The target is DNA-directed RNA polymerase subunit Rpo11, from Methanocorpusculaceae.

Here is its sequence: MYKGMKLKIIELEKDKIRVTLEGEGHTIVNALVDEILADPEVDVAKYVIKYQFSDPEVFITMKPGSTKEPLTVMREAAQHMIDRCDALLSCLKN

And here is our starting minibinder: MSEEERRRREIEERIREYLEEAEELGEPMARAGLEEEFEEAKARMREVGEKMVEKGASLALVDAKFLAPILVLQIRRAEAQ

Folding the sequences together gives this model.
């Protein structure tokens, strides 16, 4: 039975964030990182899964001089994922 | 039961599980002052779920469509803290 995704913040500073997405794997976290990297104020965005079946860890840093918050970048990236899914859903027939 | 009926029930059950997961965020969101935002997101997820069942969406699309809004809600709660 699916047990749900949980976001845990490991480190949060004005220009960086490190989180885990408990219960998820490569598919969703790769898509999230791709959307994060589309933001021009992002310096580094990557994920790591330290062991087979361990929870992915996502790390984001902002470019020097950026005032954009890392959590805002993550929220916008997740929203872009929703928008892509809406486009796919609109292609389904009744 | 036909294969189509079994697949439809599988989609419905998966969506119900996601809606139950979202419901668990209700109390934390309310404590963060975000109760109305949570209720709106939940209502939207419910409406989308009904359309996905009607249109025969794949389980992969269901997973994608429900994981992202749950992630948005969790990020919103973290921003409010």
């Amino acid at each position: 039975m699916y047990k749900g995704m949980k976001l845990k913040i490991i480190e949060l500073e004005k220009d960086k964030i490190r989180v885990t997405l408990e219960g998820e794997g490569h598919t969703i976290v790769n898509a999230l990182v791709d959307e994060i990297l589309a933001d021009p104020e992002v310096d580094v965005a990557k994920y790591v899964i330290k062991y087979q079946f361990s929870d992915p860890e996502v790390f984001i840093t902002m470019k020097p001089g950026s005032t954009k918050e890392p959590l805002t970048v993550m929220r916008e990236a997740a929203q872009h994922m929703i928008d892509r899914c809406d486009a796919l859903l609109s292609c389904l027939k009744n | 039961m036909s294969e189509e009926e079994r697949r439809r029930r599988e989609i419905e059950e998966r969506i119900r599980e996601y809606l139950e997961e979202a419901e668990e965020l209700g109390e934390p969101m309310a404590r963060a002052g975000l109760e109305e935002e949570f209720e709106e997101a939940k209502a939207r997820m419910r409406e989308v779920g009904e359309k996905m069942v009607e249109k025969g969406a794949s389980l992969a699309l269901v997973d994608a469509k429900f994981l992202a809004p749950i992630l948005v809600l969790q990020i919103r709660r973290a921003e409010a803290q």

Every structure and binding effect that follows comes from computation, and none from measurement.

When E24D is applied to the starting design, binding should persist essentially unchanged. The binder's E24, in helix 1, only grazes the target's K6, and the shorter aspartate keeps the charge but has no lasting contact. There seems to be little here to lose, and the starting design remains the incumbent.

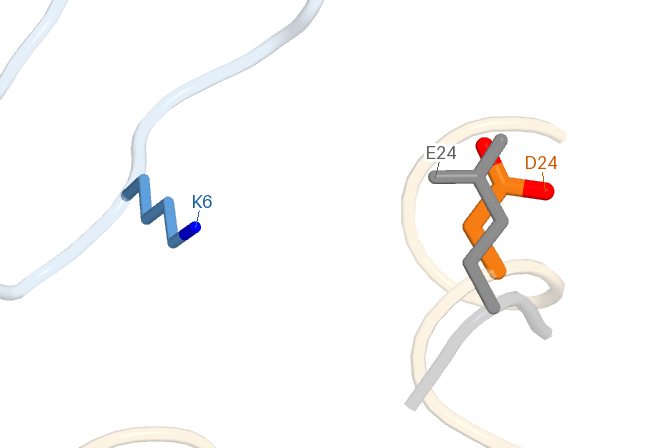
E24D beside the target's K6, with the old side chain in gray, the new one in orange and target residues in blue. The close-ups each come from a single predicted structure, whose polar contacts are dashed; the description keeps to bonds found in a majority of the models.

A note on E54L: it leaves predicted affinity about where it is. This helix 2 glutamate brushes the target's N94, and leucine finds no regular partner. Elsewhere, the binder's L61 and L67 let go of the target's L89 and M5, respectively, at no evident cost. We keep the incumbent.

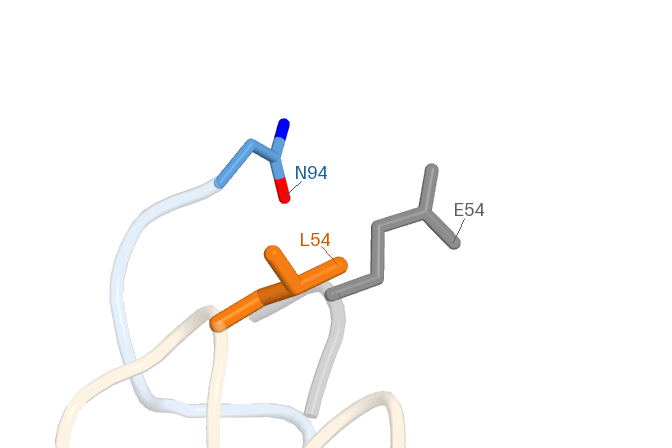
E54L, shown with the target's N94.

If we introduce I75F, we expect to see steady binding. The binder's I75, in helix 3, sits against the target's L71, M74 and R75. Phenylalanine keeps these and reaches the target's L7 too. Nearby contacts shift, with the binder's own L71 trading the target's L32 and A78 for L21, so gains and losses may cancel. Isoleucine stays.

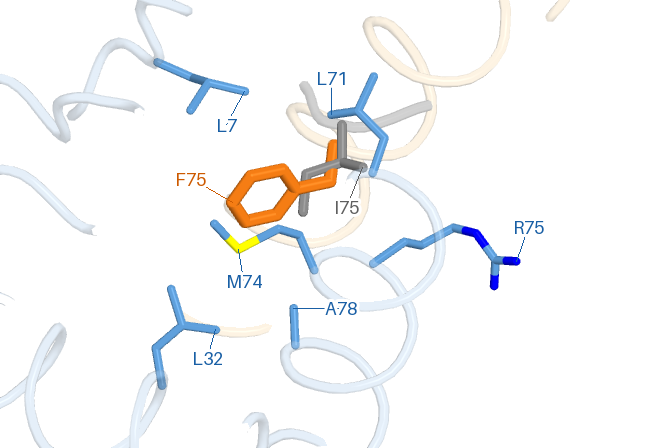
I75F among the target's L7, L71, M74 and R75.

As a variant of the incumbent, L67Q is predicted to be a stronger binder. Leucine, in helix 3, touches the target's M5, E24 and I28. Glutamine retains only I28, while the binder's K65 gains a hydrogen bond to the backbone of the target's I82. A polar amide may be more comfortable than leucine near the acidic E24, though that is an inference. This mutant becomes the incumbent.

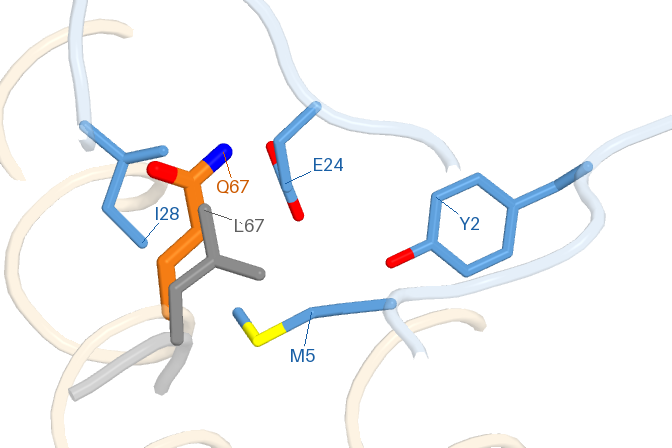
L67Q with the target's Y2, M5, E24 and I28.

As for I75M on this binder, it is modelled to hold the target far more loosely. Methionine preserves isoleucine's contacts with the target's M74 and R75 and adds L7, so the contacts do not explain the drop. Perhaps a flexible chain fills this spot less well than a branched isoleucine or a rigid phenyl ring. We leave the edit behind.

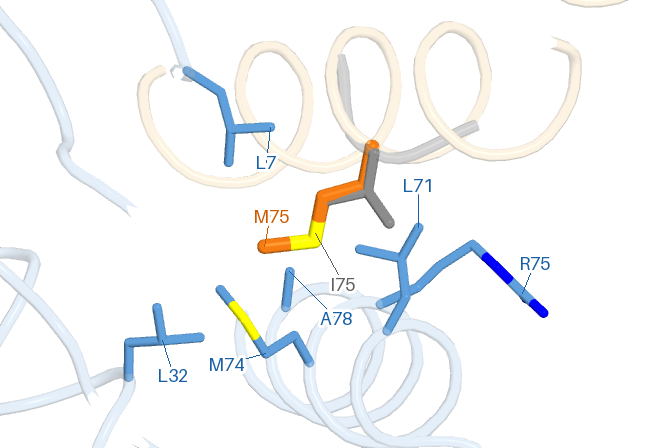
I75M, with the target's L7, L71, M74 and R75 around it.

When V48A is applied, the hold on the target should strengthen. Valine and alanine alike only skim the target's L89 from helix 2, so any benefit is probably indirect. The binder's L61 and I70 regain the target's C85 and M5, respectively, although its K65 and Q74 lose hydrogen bonds to the target backbone. A smaller side chain may let the helices settle differently. The incumbent is now V48A+L67Q.

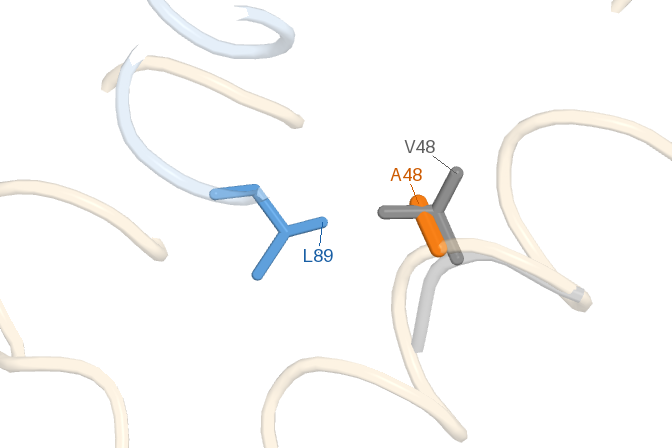
V48A next to the target's L89.

Take note of E79F: it sharply weakens predicted affinity. The helix 3 glutamate lies against the target's L71 and R75 and forms a salt bridge with that arginine. Phenylalanine keeps only L71. The likely cost is the loss of a negative partner for the target's R75, which also has the binder's positive R76 close by. We retain glutamate.

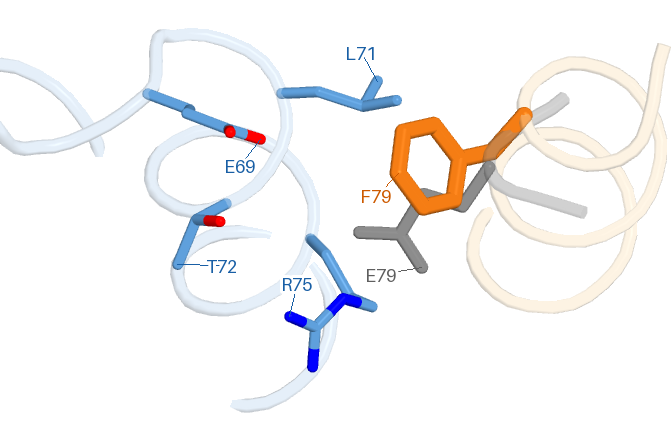
E79F facing the target's E69, L71, T72 and R75.

If we introduce I75Y, the prediction is much looser binding. Tyrosine adds the target's L7 and L71 to isoleucine's M74 and R75, while the binder's L71 comes away from the target's L32 and A78. Phenylalanine does much the same without penalty, albeit in the starting design. The difference may be the hydroxyl, which is costly to bury among nonpolar side chains. The incumbent stands.

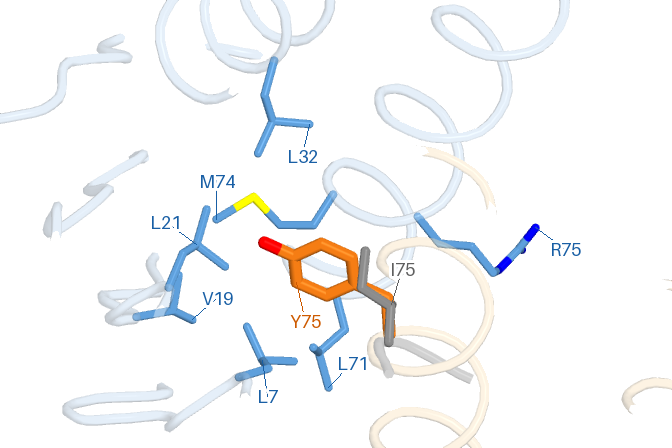
I75Y amid the target's L7, L32, L71, M74 and R75.

Set against the incumbent, the K55N mutant is a weaker predicted binder. From helix 2, lysine hydrogen-bonds to the backbone of the target's L89 and L92 and rests against L92 and N94. Asparagine merely grazes the target's K93. It is presumably too short to reach the carbonyls at the end of that target helix, where a positive charge is also welcome. Lysine stays.

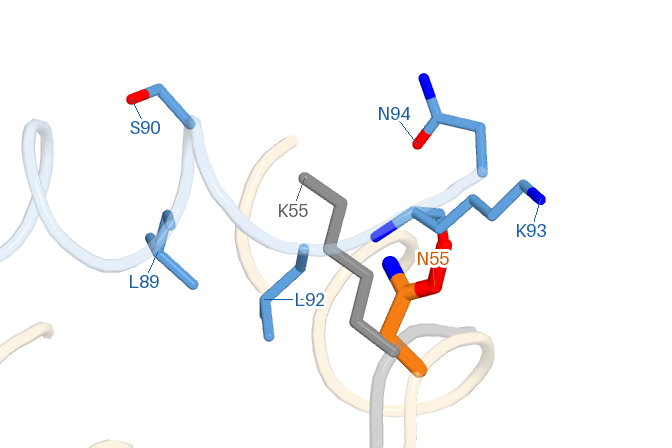
K55N alongside the target's L89, L92, K93 and N94.

Turning to I75Q, we compute a far looser hold on the target. Where isoleucine leans on the target's M74 and R75, this mutant cannot be placed reliably at all, so we have no new contacts to read. A flexible, polar side chain plausibly suits this largely nonpolar patch poorly. We do not carry it forward.

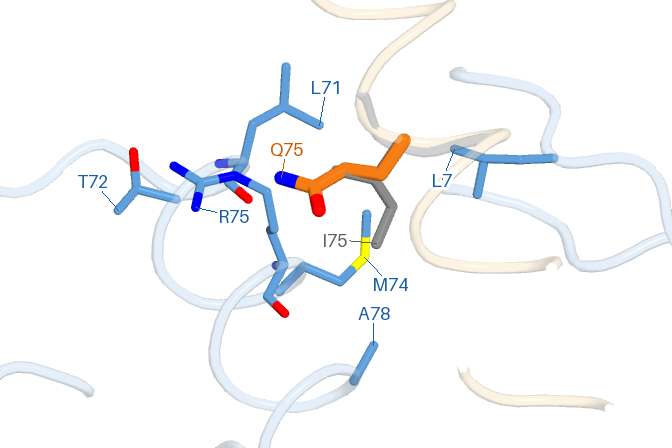
I75Q laid onto the incumbent's pose, with the target's L7, L71, M74 and R75.

With E21D applied, binding should remain much as it is. The helix 1 glutamate touches the target's Y2 and G4, and hydrogen-bonds to Y2 and the backbone of M5. Aspartate still touches both but gives up the bonds, while the binder's Q67 picks up the target's E24. Those bonds may be worth little where water can compete for them. The incumbent is unchanged.

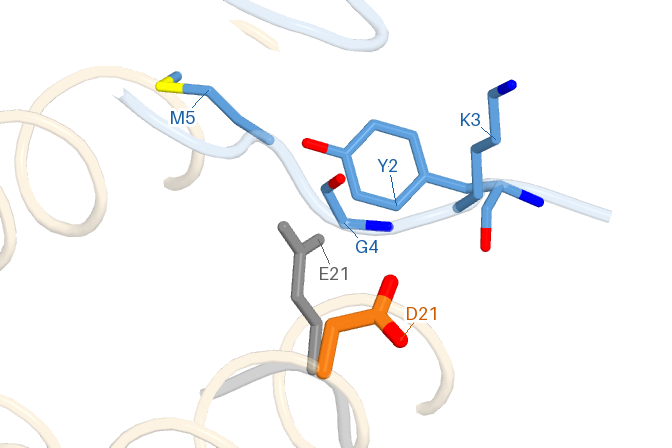
E21D near the target's Y2, K3, G4 and M5.

A note on L71E: it greatly reduces predicted affinity. The binder's L71, in helix 3, nestles among the target's M5, L32 and A78. With glutamate there, no dependable arrangement of the complex emerges. The probable reason is that a carboxylate would have to shed its water to enter a hydrophobic pocket. We keep leucine.

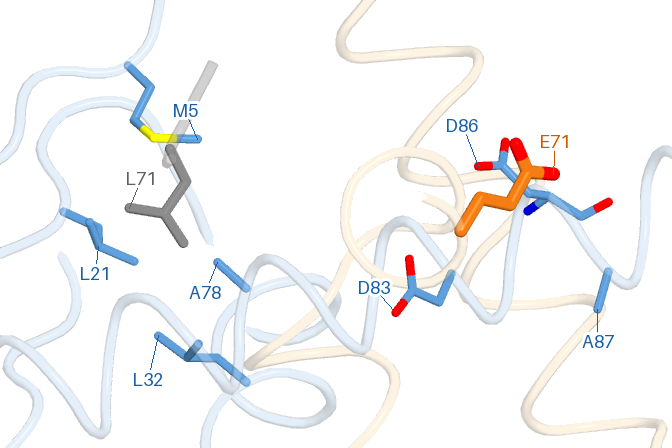
L71E superimposed on the incumbent's pose, with the target's M5, L21, L32 and A78.

If we introduce Y18I, we should see far looser binding. Both side chains reach from helix 1 to the target's Y2. The binder's E21 loses its hydrogen bond to the target's M5 backbone, but E21D sheds that harmlessly, so the contacts do not account for the size of the effect. An aromatic ring may simply meet Y2 better than isoleucine can. Tyrosine is retained.

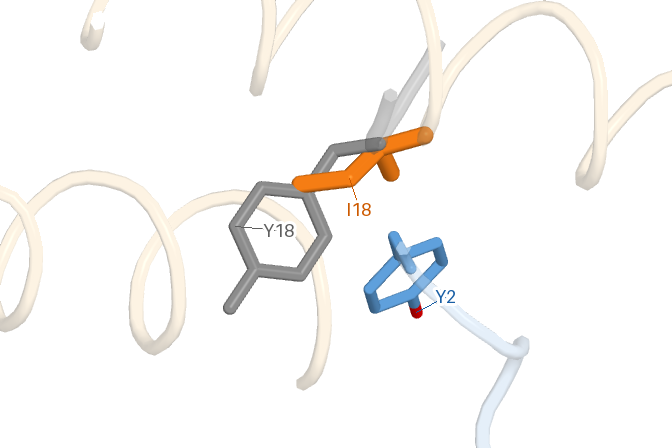
Y18I against the target's Y2.

As a variant of the incumbent, L61I is expected to bind more weakly. Leucine, in helix 3, contacts the target's C85 and L88, whereas isoleucine meets L89 instead. The binder's M52 loses its contact with that L89, and its K55 loses a hydrogen bond there. Branching closer to the backbone seems to disturb a fit shared between neighbors, so the incumbent holds.

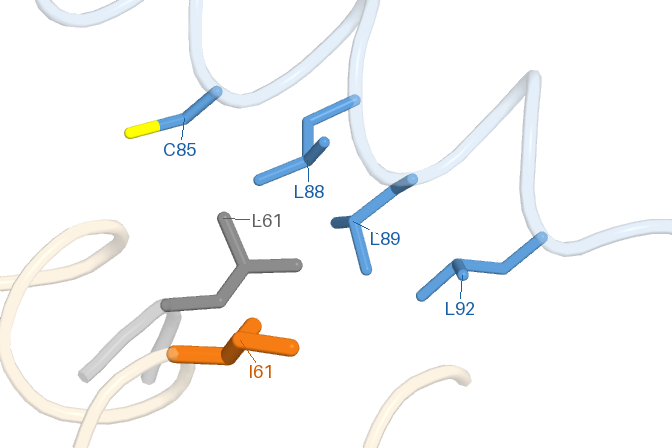
L61I with the target's C85, L88, L89 and L92.

As for P69Q on this binder, it is predicted to grip the target far more tightly. Proline and glutamine both lie against the target's I82. Further along helix 3, the binder's Q74 recovers contact with the target's K6 and a hydrogen bond to the L7 backbone, though the binder's Q67 and I70 lose contacts. Proline cannot donate a helical hydrogen bond, so replacing it may give a more regular, better seated helix. This mutant takes over as the incumbent.

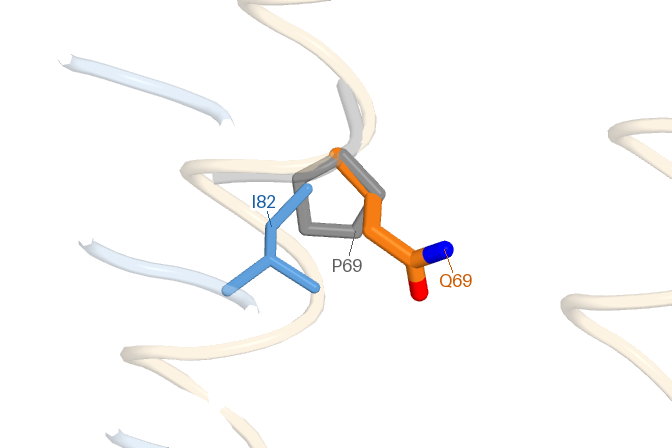
P69Q beside the target's I82.

When A78Y is applied, binding should stay about level. The binder's alanine, near the end of helix 3, touches only the target's L71. Tyrosine extends to the target's L7 and I9 as well, and hydrogen-bonds to the L7 backbone. The contacts do not tell us why that extra reach brings no clear gain. Alanine stays.

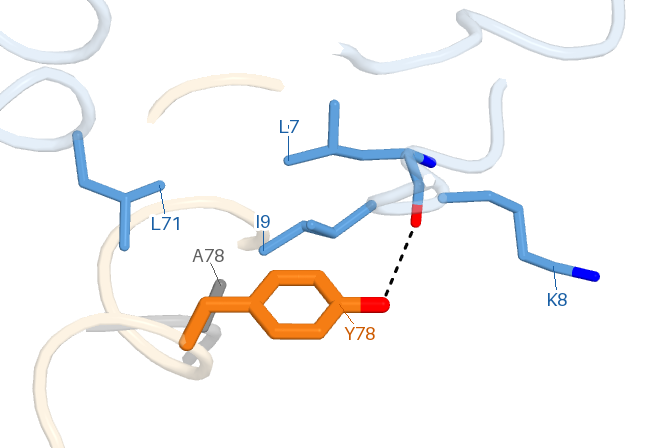
A78Y with the target's L7, K8, I9 and L71.

A word on E54D: it leaves computed affinity essentially as it is. Aspartate, like glutamate, makes only glancing contact from helix 2 with the target's N94. Together with E54L, this suggests a peripheral position where neither length nor charge matters much. We keep the incumbent.

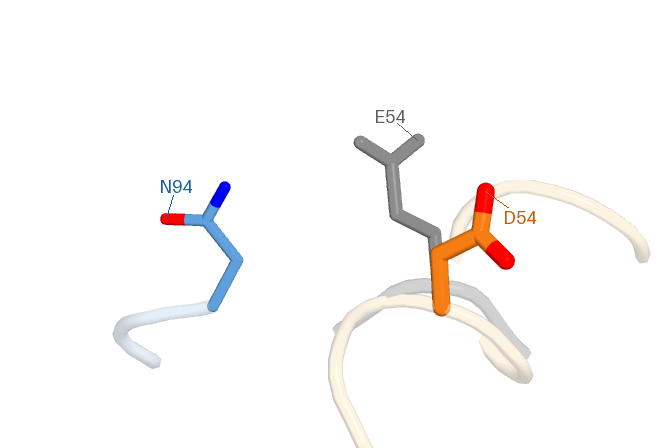
E54D near the target's N94.

The best design overall is therefore V48A+L67Q+P69Q, with a confidently modelled interface and far better predicted binding than the start.

Here is its sequence: MSEEERRRREIEERIREYLEEAEELGEPMARAGLEEEFEEAKARMREAGEKMVEKGASLALVDAKFQAQILVLQIRRAEAQ

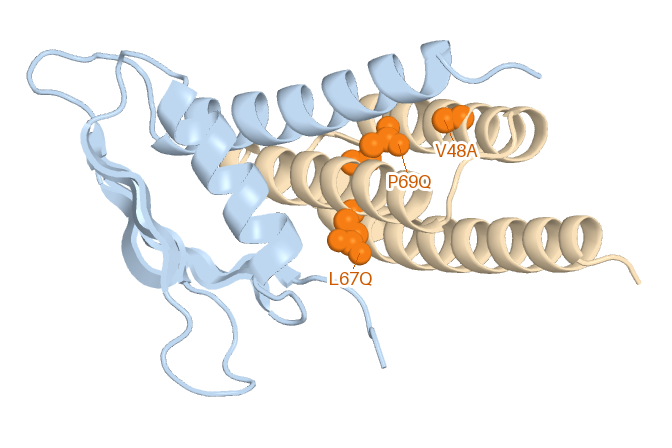
The whole final complex, with the target in pale blue, the binder in pale orange and the side chains changed by V48A+L67Q+P69Q as orange spheres.

So what does this target want from a binder? The predictions favor an interface carried by helix 3, with closely fitted nonpolar side chains. That means leucine at binder position 61 against the target's C85, L88 and L89, and leucine at 71 against its M5, L32 and A78. At binder position 75 they favor isoleucine, with phenylalanine tolerated in the starting design.

Around that core, they favor a glutamate at binder position 79 to pair with the target's R75, a long, positive lysine at 55 to reach the backbone of the target's L89 and L92, and tyrosine at 18 to meet the target's Y2. They also prefer glutamine at binder positions 67 and 69 and a small alanine at 48, none of which enlarges that residue's own set of contacts. Positions 21, 24, 54 and 78 of the binder accept the edits tried, without benefit.

The predictions argue against proline at binder position 69, a negative charge at 71, and methionine, tyrosine or glutamine at 75. They likewise disfavor isoleucine at 18 or 61, a short amide at 55, and trading the salt bridge at 79 for an aromatic ring. On this surface, they reward the shape and chemistry of a side chain more than its reach.